Our target was lactoylglutathione lyase from Gammaproteobacteria: MTVLNCVHHINFIVADIDAAVEAYQSTLGLGPFEYEELPQRGVATARARVGDAWIVLVSPHDEHSVAGRHLKDHGEGFFLLSFGVDNLDQAVAEFAQRGVTPIESSARSGILGWRVADLETEDSLSVRFHLTQAD

The starting binder was this nanobody: QVQLVESGGALVQPGGSLRLSCAASGFTVSKHSMRWYRQAPGKEREWVAGMFKNPGLTSYEDSVKGRFTISRDDARNTVYLQMNSLKPEDTAVYYCNVNNKGFYWGQGTQVTVSS

Computed backbone of the complex, before any changes:
Amino acid sequence: MTVLNCVHHINFIVADIDAAVEAYQSTLGLGPFEYEELPQRGVATARARVGDAWIVLVSPHDEHSVAGRHLKDHGEGFFLLSFGVDNLDQAVAEFAQRGVTPIESSARSGILGWRVADLETEDSLSVRFHLTQAD
Amino acid sequence: QVQLVESGGALVQPGGSLRLSCAASGFTVSKHSMRWYRQAPGKEREWVAGMFKNPGLTSYEDSVKGRFTISRDDARNTVYLQMNSLKPEDTAVYYCNVNNKGFYWGQGTQVTVSS
């Protein structure tokens, strides 16, 4: 039984949120973008809808945040893919049974009320994944 | 070479006002998102206010909304933080910040709100 419903969003690390929005708009026609500051994560974000998924540009302004360390170590580019789930708490419990425990053991608020949980997959899969429950 | 220099910090009484300045060189402030942070003694640096490149797109930490206003003067390449109705909990070193292919901070300016 699969608990993953969809690709909910894909995040890209960018250095300058304003320059990146302009580049994505002019190059891909992507937009309109919805901006949000997430100071608890030390980032600014801009998201645009593509079909049923979101593209999210993430610009760190705290170099010690997860996103800030990623920018320093890897530069701009792909950051993570988040899968949509119907029930985040149930999904986290099912992944724990598979031995994949979230780094943070509880869901947290994300962009515009998205509830997200990180999966500890980077060592095994070389890619960062999240789970997202959107209302 | 990107540089940020804050000024305008002072000792003021509760209820007072200050305007902080962040003079920028090595880049054009109107082409980047600019931010103010503060750090109180023994605490981590916290975000206070931000201005996206579009000047109507500003945001504020909840405790300063309605009291602080971020703005910029493109001709002087300078960002401001107007602080009104100051409270003792606003006491901190204030820093401006830009992420322009790297994280750049000013040296900070001390704001002290004390009776």
């Amino acid at each position: 039984m699969t608990v993953l419903n969809c690709v909910h969003h894909i995040n890209f690390i960018v250095a300058d949120i304003d320059a990146a929005v302009e580049a994505y708009q002019s190059t891909l026609g992507l937009g309109p973008f919805e901006y949000e500051e997430l100071p608890q994560r030390g980032v600014a974000t801009a998201r645009a809808r593509v079909g049923d998924a979101w593209i999210v540009l993430v610009s760190p302004h705290d170099e010690h945040s997860v996103a800030g360390r990623h920018l320093k170590d890897h530069g701009e580019g792909f950051f993570l893919l988040s899968f949509g789930v119907d029930n985040l708490d149930q999904a986290v419990a099912e992944f724990a049974q598979r031995g994949v425990t979230p780094i943070e053991s509880s869901a947290r608020s994300g962009i515009l009320g998205w509830r997200v949980a990180d999966l500890e997959t980077e060592d095994s899969l070389s890619v960062r994944f999240h789970l997202t429950q959107a209302d | 070479q990107v540089q940020l220099v804050e000024s305008g910090g002072a000792l003021v009484q509760p209820g007072g006002s200050l305007r902080l300045s962040c003079a920028a060189s090595g880049f054009t402030v109107s082409k980047h998102s600019m931010r103010w942070y503060r750090q109180a003694p023994g605490k981590e640096r916290e975000w206070v206010a931000g201005m996206f490149k579009n000047p109507g797109l500003t945001s504020y930490e909840d405790s300063v909304k309605g009291r602080f206003t971020i703005s910029r003067d493109d001709a002087r390449n300078t960002v401001y933080l107007q602080m009104n109705s100051l409270k003792p909990e606003d006491t901190a070193v204030y820093y401006c910040n830009v992420n322009n292919k790297g994280f750049y901070w000013g040296q900070g300016t001390q704001v002290t709100v004390s009776s």

The site combined an acidic patch around target Asp16 and Asp18, strands carrying Tyr35, Glu37 and Ala44, and a loop from His61 to Glu63. The nanobody met it with all three CDRs and some framework residues. Numbering here is sequential along each chain, with no antibody scheme.

Nothing was measured: every structure was computed, and every effect came from comparing predicted interfaces. Each design was made from the best one so far, which we'll call the parent, and judged against it.

## Design 1: F103G

F103G, in CDR3, was predicted to be harmful. The binder's Phe103 had rested against target Pro60, His61, Asp62, Glu63 and Leu71. With glycine, the nanobody could not be placed reliably, probably because a broad packing surface had disappeared. Phenylalanine stayed.

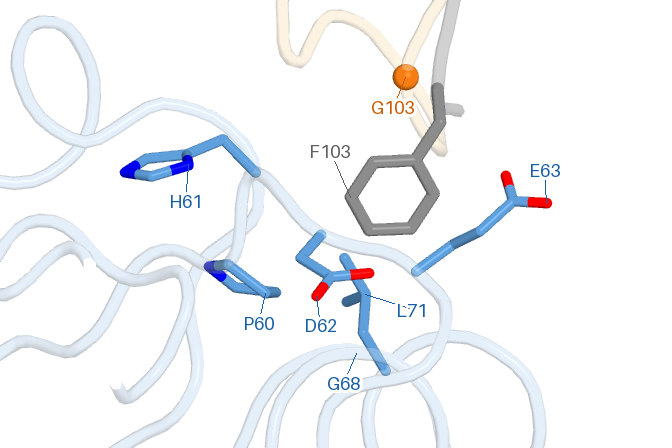
F103G laid onto the parent's pose, with the old side chain gray, the new residue orange, and target residues including His61 and Leu71 blue. The close-ups each come from a single predicted structure, whose polar contacts are dashed; the text follows the consensus of the predictions, so the two can differ.

## Design 2: R35Y/N100I

Predicted affinity rose with R35Y/N100I, which became the parent. In CDR1, tyrosine gave up arginine's salt bridge to target Glu37 but still packed against target His61. CDR3 position 100 made no consistent contact before or after. Elsewhere, binder Asn97 and Trp105 gained hydrogen bonds to the target's His61 backbone and Glu63, respectively. This comparison alone could not tell us which mutation mattered.

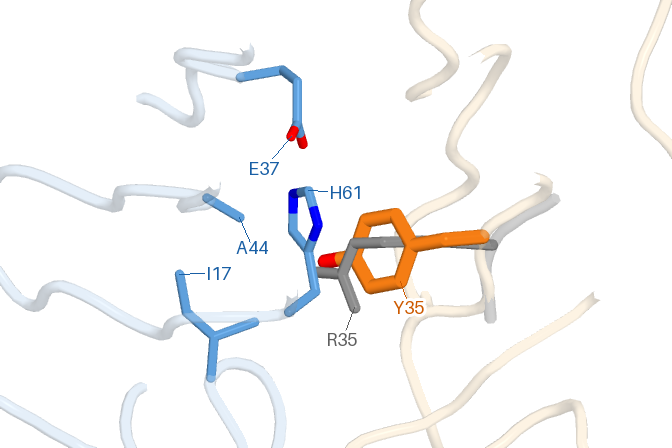
R35Y with target Ile17, Glu37, Ala44 and His61.

## Design 3: S33P

The calculation strongly disfavored S33P, and it was dropped. Ser33, in CDR1, had hydrogen-bonded to target Asp18 through both its backbone and its side chain. Proline has neither an amide hydrogen nor a hydroxyl to offer a carboxylate, which may explain why no dependable binding arrangement emerged.

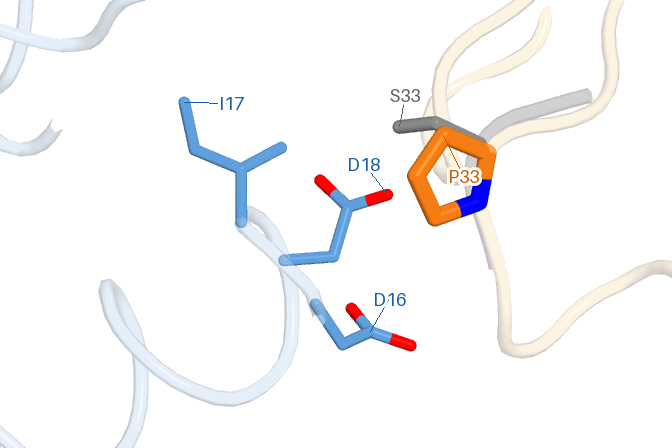
S33P beside target Asp16, Ile17 and Asp18.

## Design 4: N99T

The N99T design was predicted to bind more tightly and was carried forward. In CDR3, Asn99 had packed against target Ala15 and hydrogen-bonded to the backbones of Ala15 and Pro60. Threonine kept the packing and the Pro60 bond. Notice that a hydrogen bond was lost, so the contacts alone did not explain the gain. Perhaps the compact, branched side chain simply fitted better.

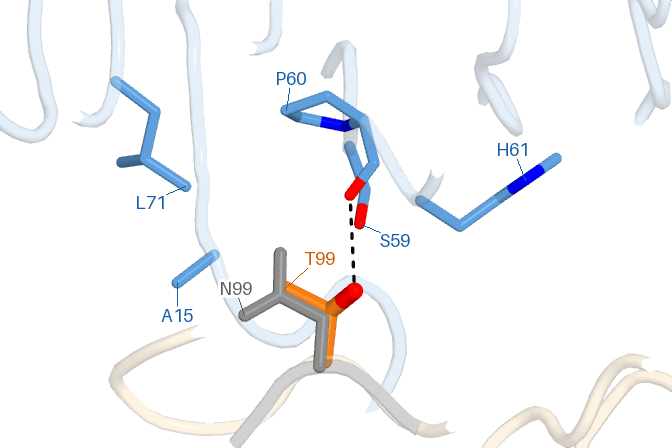
N99T among target residues including Ala15, Pro60 and His61.

## Design 5: K101L

With K101L, predicted affinity fell, so lysine stayed. In CDR3, Lys101 had only grazed target Ala15, and leucine found no lasting partner. The binder's Tyr35 and Phe52 even gained contacts with target Glu37. None of that accounted for the decline, although removing a positive charge near an acidic surface could have contributed.

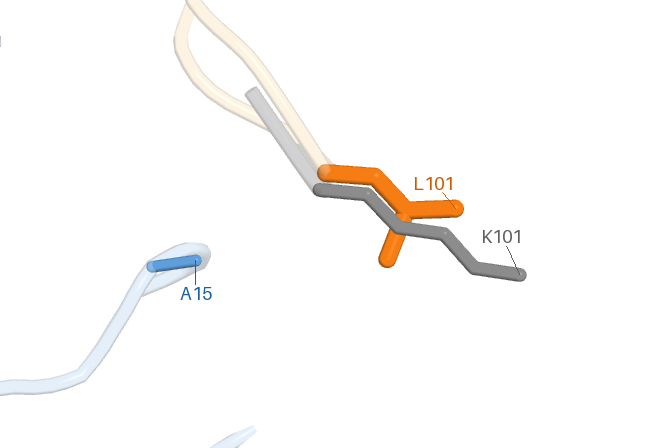
K101L near target Ala15.

## Design 6: F52W/T99S

F52W/T99S was expected to be a much weaker binder and was set aside. In CDR2, Phe52 had lain against target Tyr35, Glu36 and Ala44, while binder Thr99 touched target Ala15 and Pro60. The variant's position on the target was uncertain. Tryptophan may have been too bulky, or threonine's methyl group may have been missed, but the two effects could not be separated.

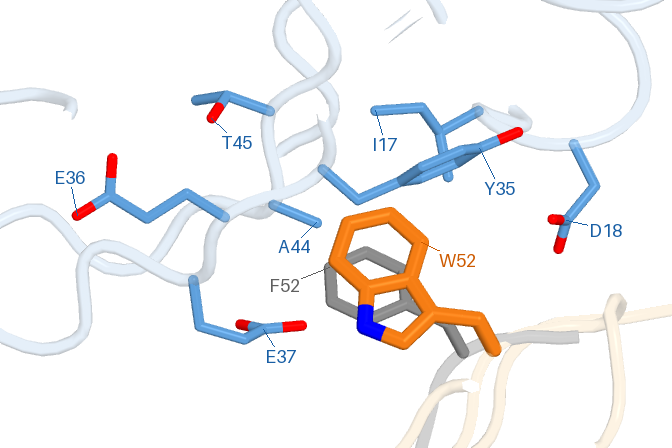
F52W with target residues including Tyr35, Glu36 and Ala44.

## Design 7: F52R/N97E

F52R/N97E was predicted to be very harmful, and the parent stood. The binder's Arg52 formed a salt bridge with target Asp18 and still touched target Tyr35, but lost Glu36 and Ala44. In CDR3, Glu97 packed against target His61 without asparagine's hydrogen bond to its backbone, and binder Leu57 lost contact with target Tyr35. The new salt bridge apparently could not make up for all this.

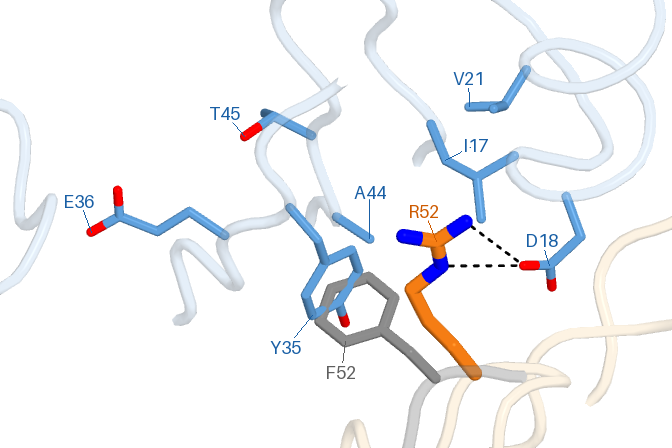
F52R with target residues including Asp18, Tyr35 and Ala44.

## Design 8: Y35R

The calculation favored Y35R, a return to the binder's original residue, and we had a new parent. Where tyrosine had only packed against target His61, arginine also hydrogen-bonded to it and restored the salt bridge to target Glu37. Binder Phe52 regained contact with that glutamate too. A long, positive side chain seemed to suit this spot, which suggested that N100I had been the useful half of design 2.

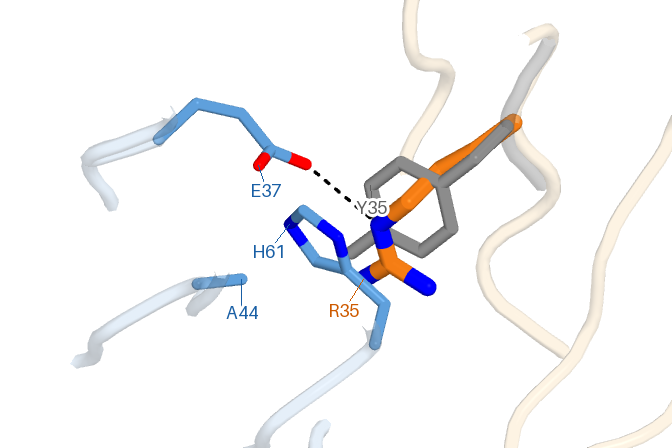
Y35R beside target Glu37, Ala44 and His61.

## Design 9: K53A/G56D

K53A/G56D, in CDR2, was predicted to be helpful, and both mutations were kept. Binder Ala53 retained the backbone hydrogen bond and packing with target Asp18, but lost lysine's salt bridge to target Glu22. Neither glycine nor aspartate at binder position 56 engaged the target consistently. The contacts offered no clear reason for the gain, and neither mutation could take the credit alone.

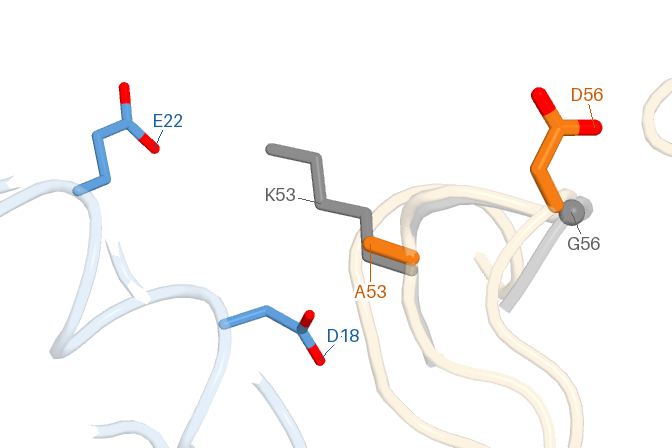
K53A/G56D with target Asp18 and Glu22.

## Design 10: F52R

On its own, F52R lowered predicted affinity and was not retained. The binder's Phe52 now packed against target Ile17, Tyr35, Glu37 and Ala44, and arginine kept only the Tyr35 contact. A flexible, charged side chain was probably a poorer match for this partly nonpolar surface.

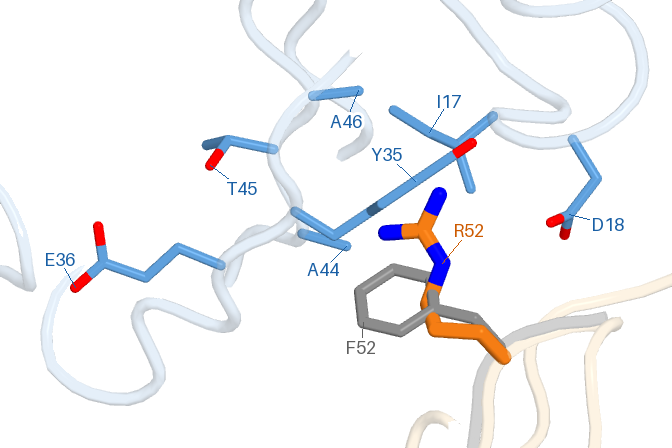
F52R among target residues including Ile17, Tyr35 and Ala44.

## Design 11: F52L

With F52L, the nanobody was predicted to bind far more weakly, so phenylalanine remained. Leucine also reached only target Tyr35, losing Ile17, Glu37 and Ala44. Being hydrophobic was apparently not enough here, and the ring's reach and flat shape may have mattered as well.

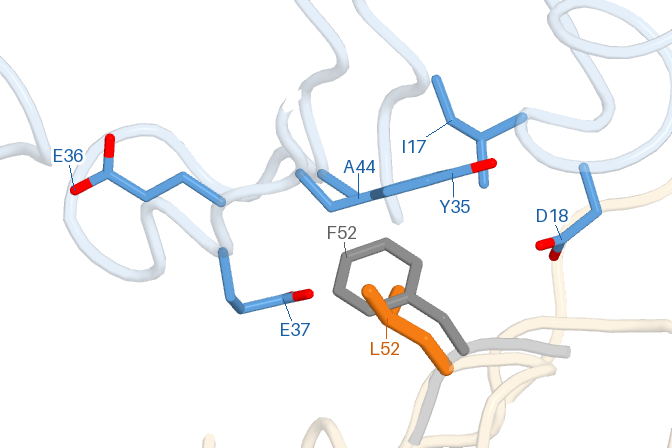
F52L with target residues including Ile17, Tyr35, Glu37 and Ala44.

## Design 12: S33E/F103H

Predicted affinity fell sharply for S33E/F103H, which was discarded. Binder Ser33 had hydrogen-bonded to target Asp18, and binder Phe103 had covered the target's His61 loop and Leu71. The variant gave no trustworthy placement to inspect. Glutamate might have repelled the aspartate, and the smaller, more polar histidine might have packed less well, but either could have dominated.

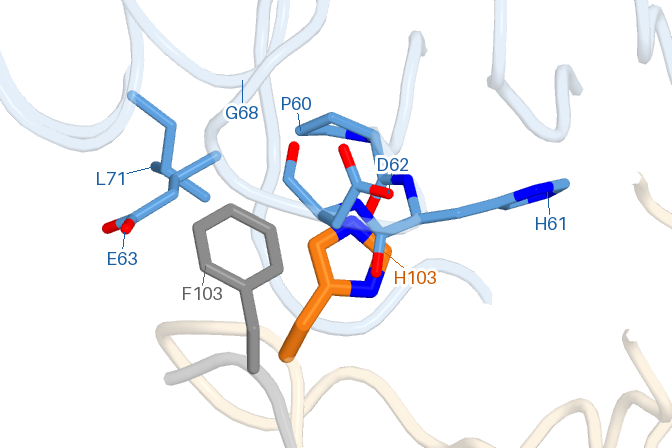
F103H laid onto the parent's pose, near target Pro60 to Glu63, Gly68 and Leu71.

## Design 13: H32R

H32R was predicted to be harmless, with no clear benefit, and histidine stayed. In CDR1, a hydrogen bond to target Asp16 gave way to a salt bridge and packing with the same residue. Either side chain seemed an adequate partner for that carboxylate.

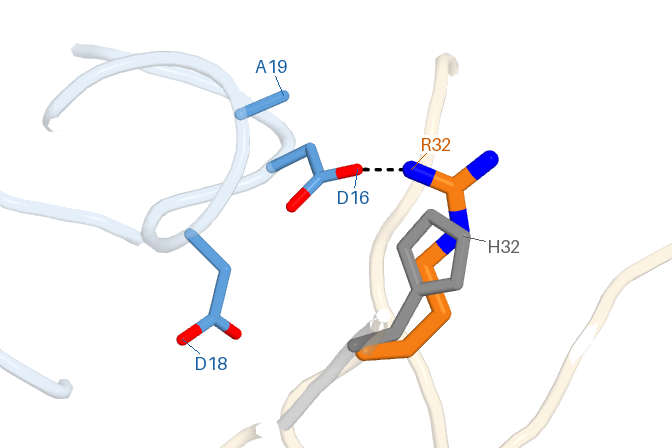
H32R beside target Asp16, Asp18 and Ala19.

## Design 14: F52N/A53I

F52N/A53I left predicted affinity about the same, so the parent was unchanged. Binder Asn52 touched only target Tyr35, while binder Ile53 packed against target Asp18 without the backbone hydrogen bond. Other contacts shifted too: target Tyr35 lost binder Leu57 but gained packing and a hydrogen bond from binder Ser33, and binder Arg35 picked up packing against target Glu37. This rearrangement may have compensated for the missing ring, though neither mutation was tried alone.

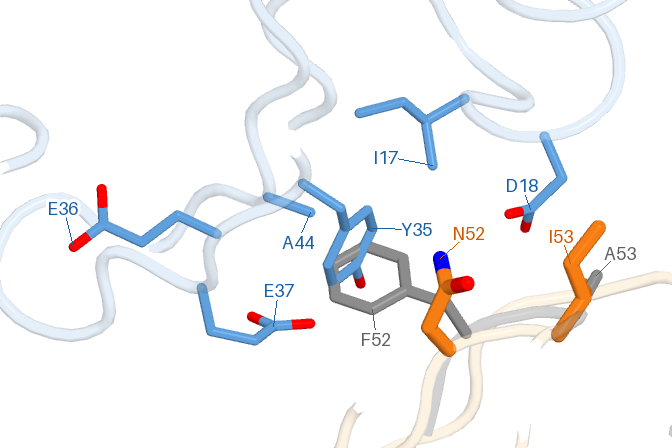
F52N/A53I with target residues including Asp18, Tyr35 and Glu37.

## Design 15: G102T

The calculation was essentially indifferent to G102T, and glycine was kept. Neither residue at this CDR3 position made a persistent contact with the target, so the added side chain presumably had little to gain or disturb.

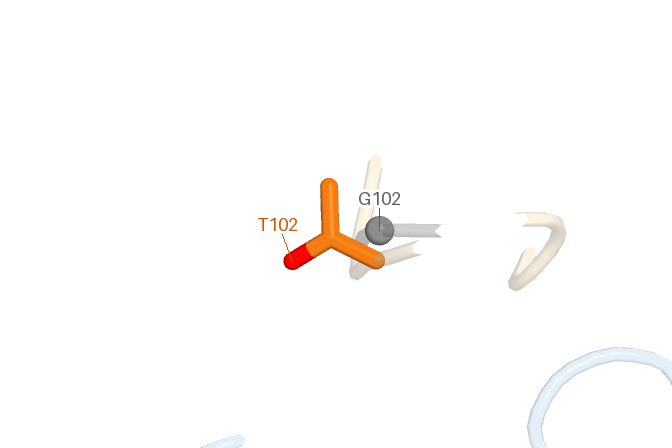
G102T, with no target residue close enough to be drawn.

## Design 16: F103L

F103L was expected to give a weaker binder and was dropped. Leucine still met target His61, Asp62 and Glu63, but no longer Pro60 or Leu71. Binder Tyr37 gained a hydrogen bond to the target's His61 backbone, apparently without offsetting the loss. As with glycine, the likely cost was reduced coverage of nonpolar surface.

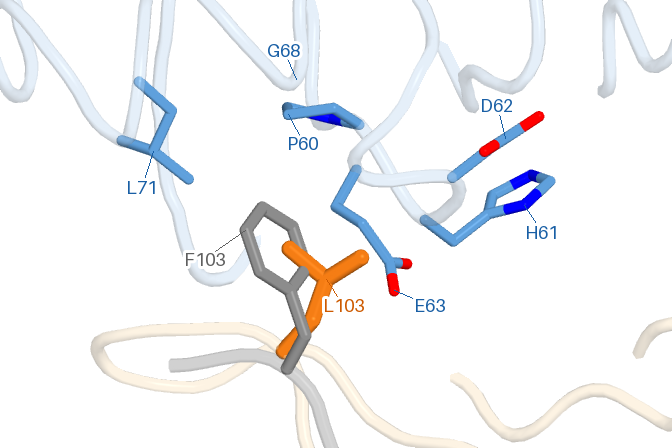
F103L among target residues including Pro60, His61 and Leu71.

## Design 17: I100V

I100V made little difference to predicted affinity, and isoleucine stayed. In this parent, binder Ile100 formed a backbone-to-backbone hydrogen bond with target Asp16, whereas valine only brushed target Ala15 and Asp16. The contacts did not explain the tie, though both branched side chains may have supported a similar loop shape.

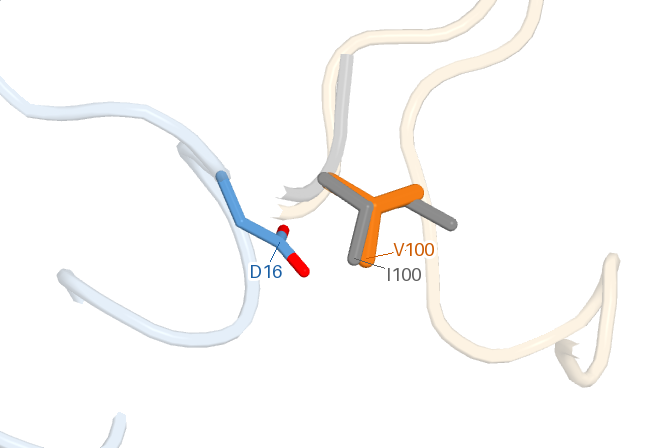
I100V near target Asp16.

## The resulting nanobody

The best design overall was design 9, which carried K53A/G56D/N99T/N100I and was predicted to bind far more tightly than the start.

Here is its sequence: QVQLVESGGALVQPGGSLRLSCAASGFTVSKHSMRWYRQAPGKEREWVAGMFANPDLTSYEDSVKGRFTISRDDARNTVYLQMNSLKPEDTAVYYCNVTIKGFYWGQGTQVTVSS

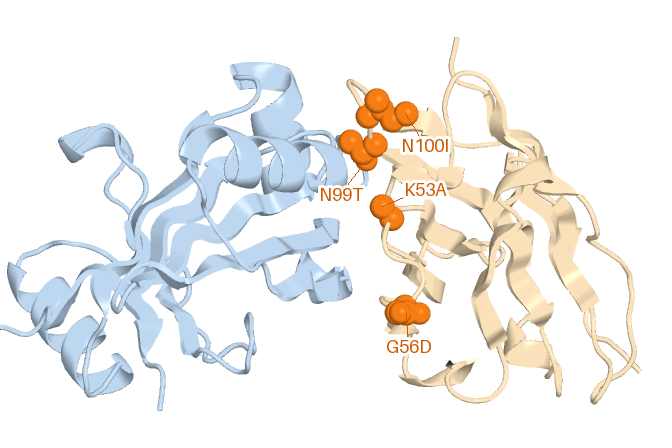
The whole final complex, with the target pale blue, the binder pale orange, and the side chains of K53A/G56D/N99T/N100I as orange spheres.

So what did this target want from a binder? The predictions favored two broad aromatic contacts: binder Phe103 across the target's His61 loop, Pro60 and Leu71, and binder Phe52 against target Ile17, Tyr35, Glu37 and Ala44. Framework Tyr37 and Trp47 added further packing, but were never varied.

Along the target's Ala15 to Asp18 stretch, the favored binder offered a small hydrogen-bond donor in Ser33, histidine or arginine at 32, threonine at 99, and isoleucine or valine at 100. Binder Ala53, favored together with Asp56, held target Asp18 without needing a long side chain. At binder position 35, arginine was preferred to tyrosine beside target His61, although its salt bridge to target Glu37 did not appear in the final model.

The predictions argued against shrinking binder Phe103, putting proline at 33 or swapping Lys101 for leucine. Replacing binder Phe52 was tolerated only as F52N/A53I, and glutamate at binder position 33 or 97 was suspect, though tested only in pairs. Acidic as this site was, an extra salt bridge did not guarantee a predicted gain. The calculation favored close packing and well-placed hydrogen bonds, many of them involving backbone atoms.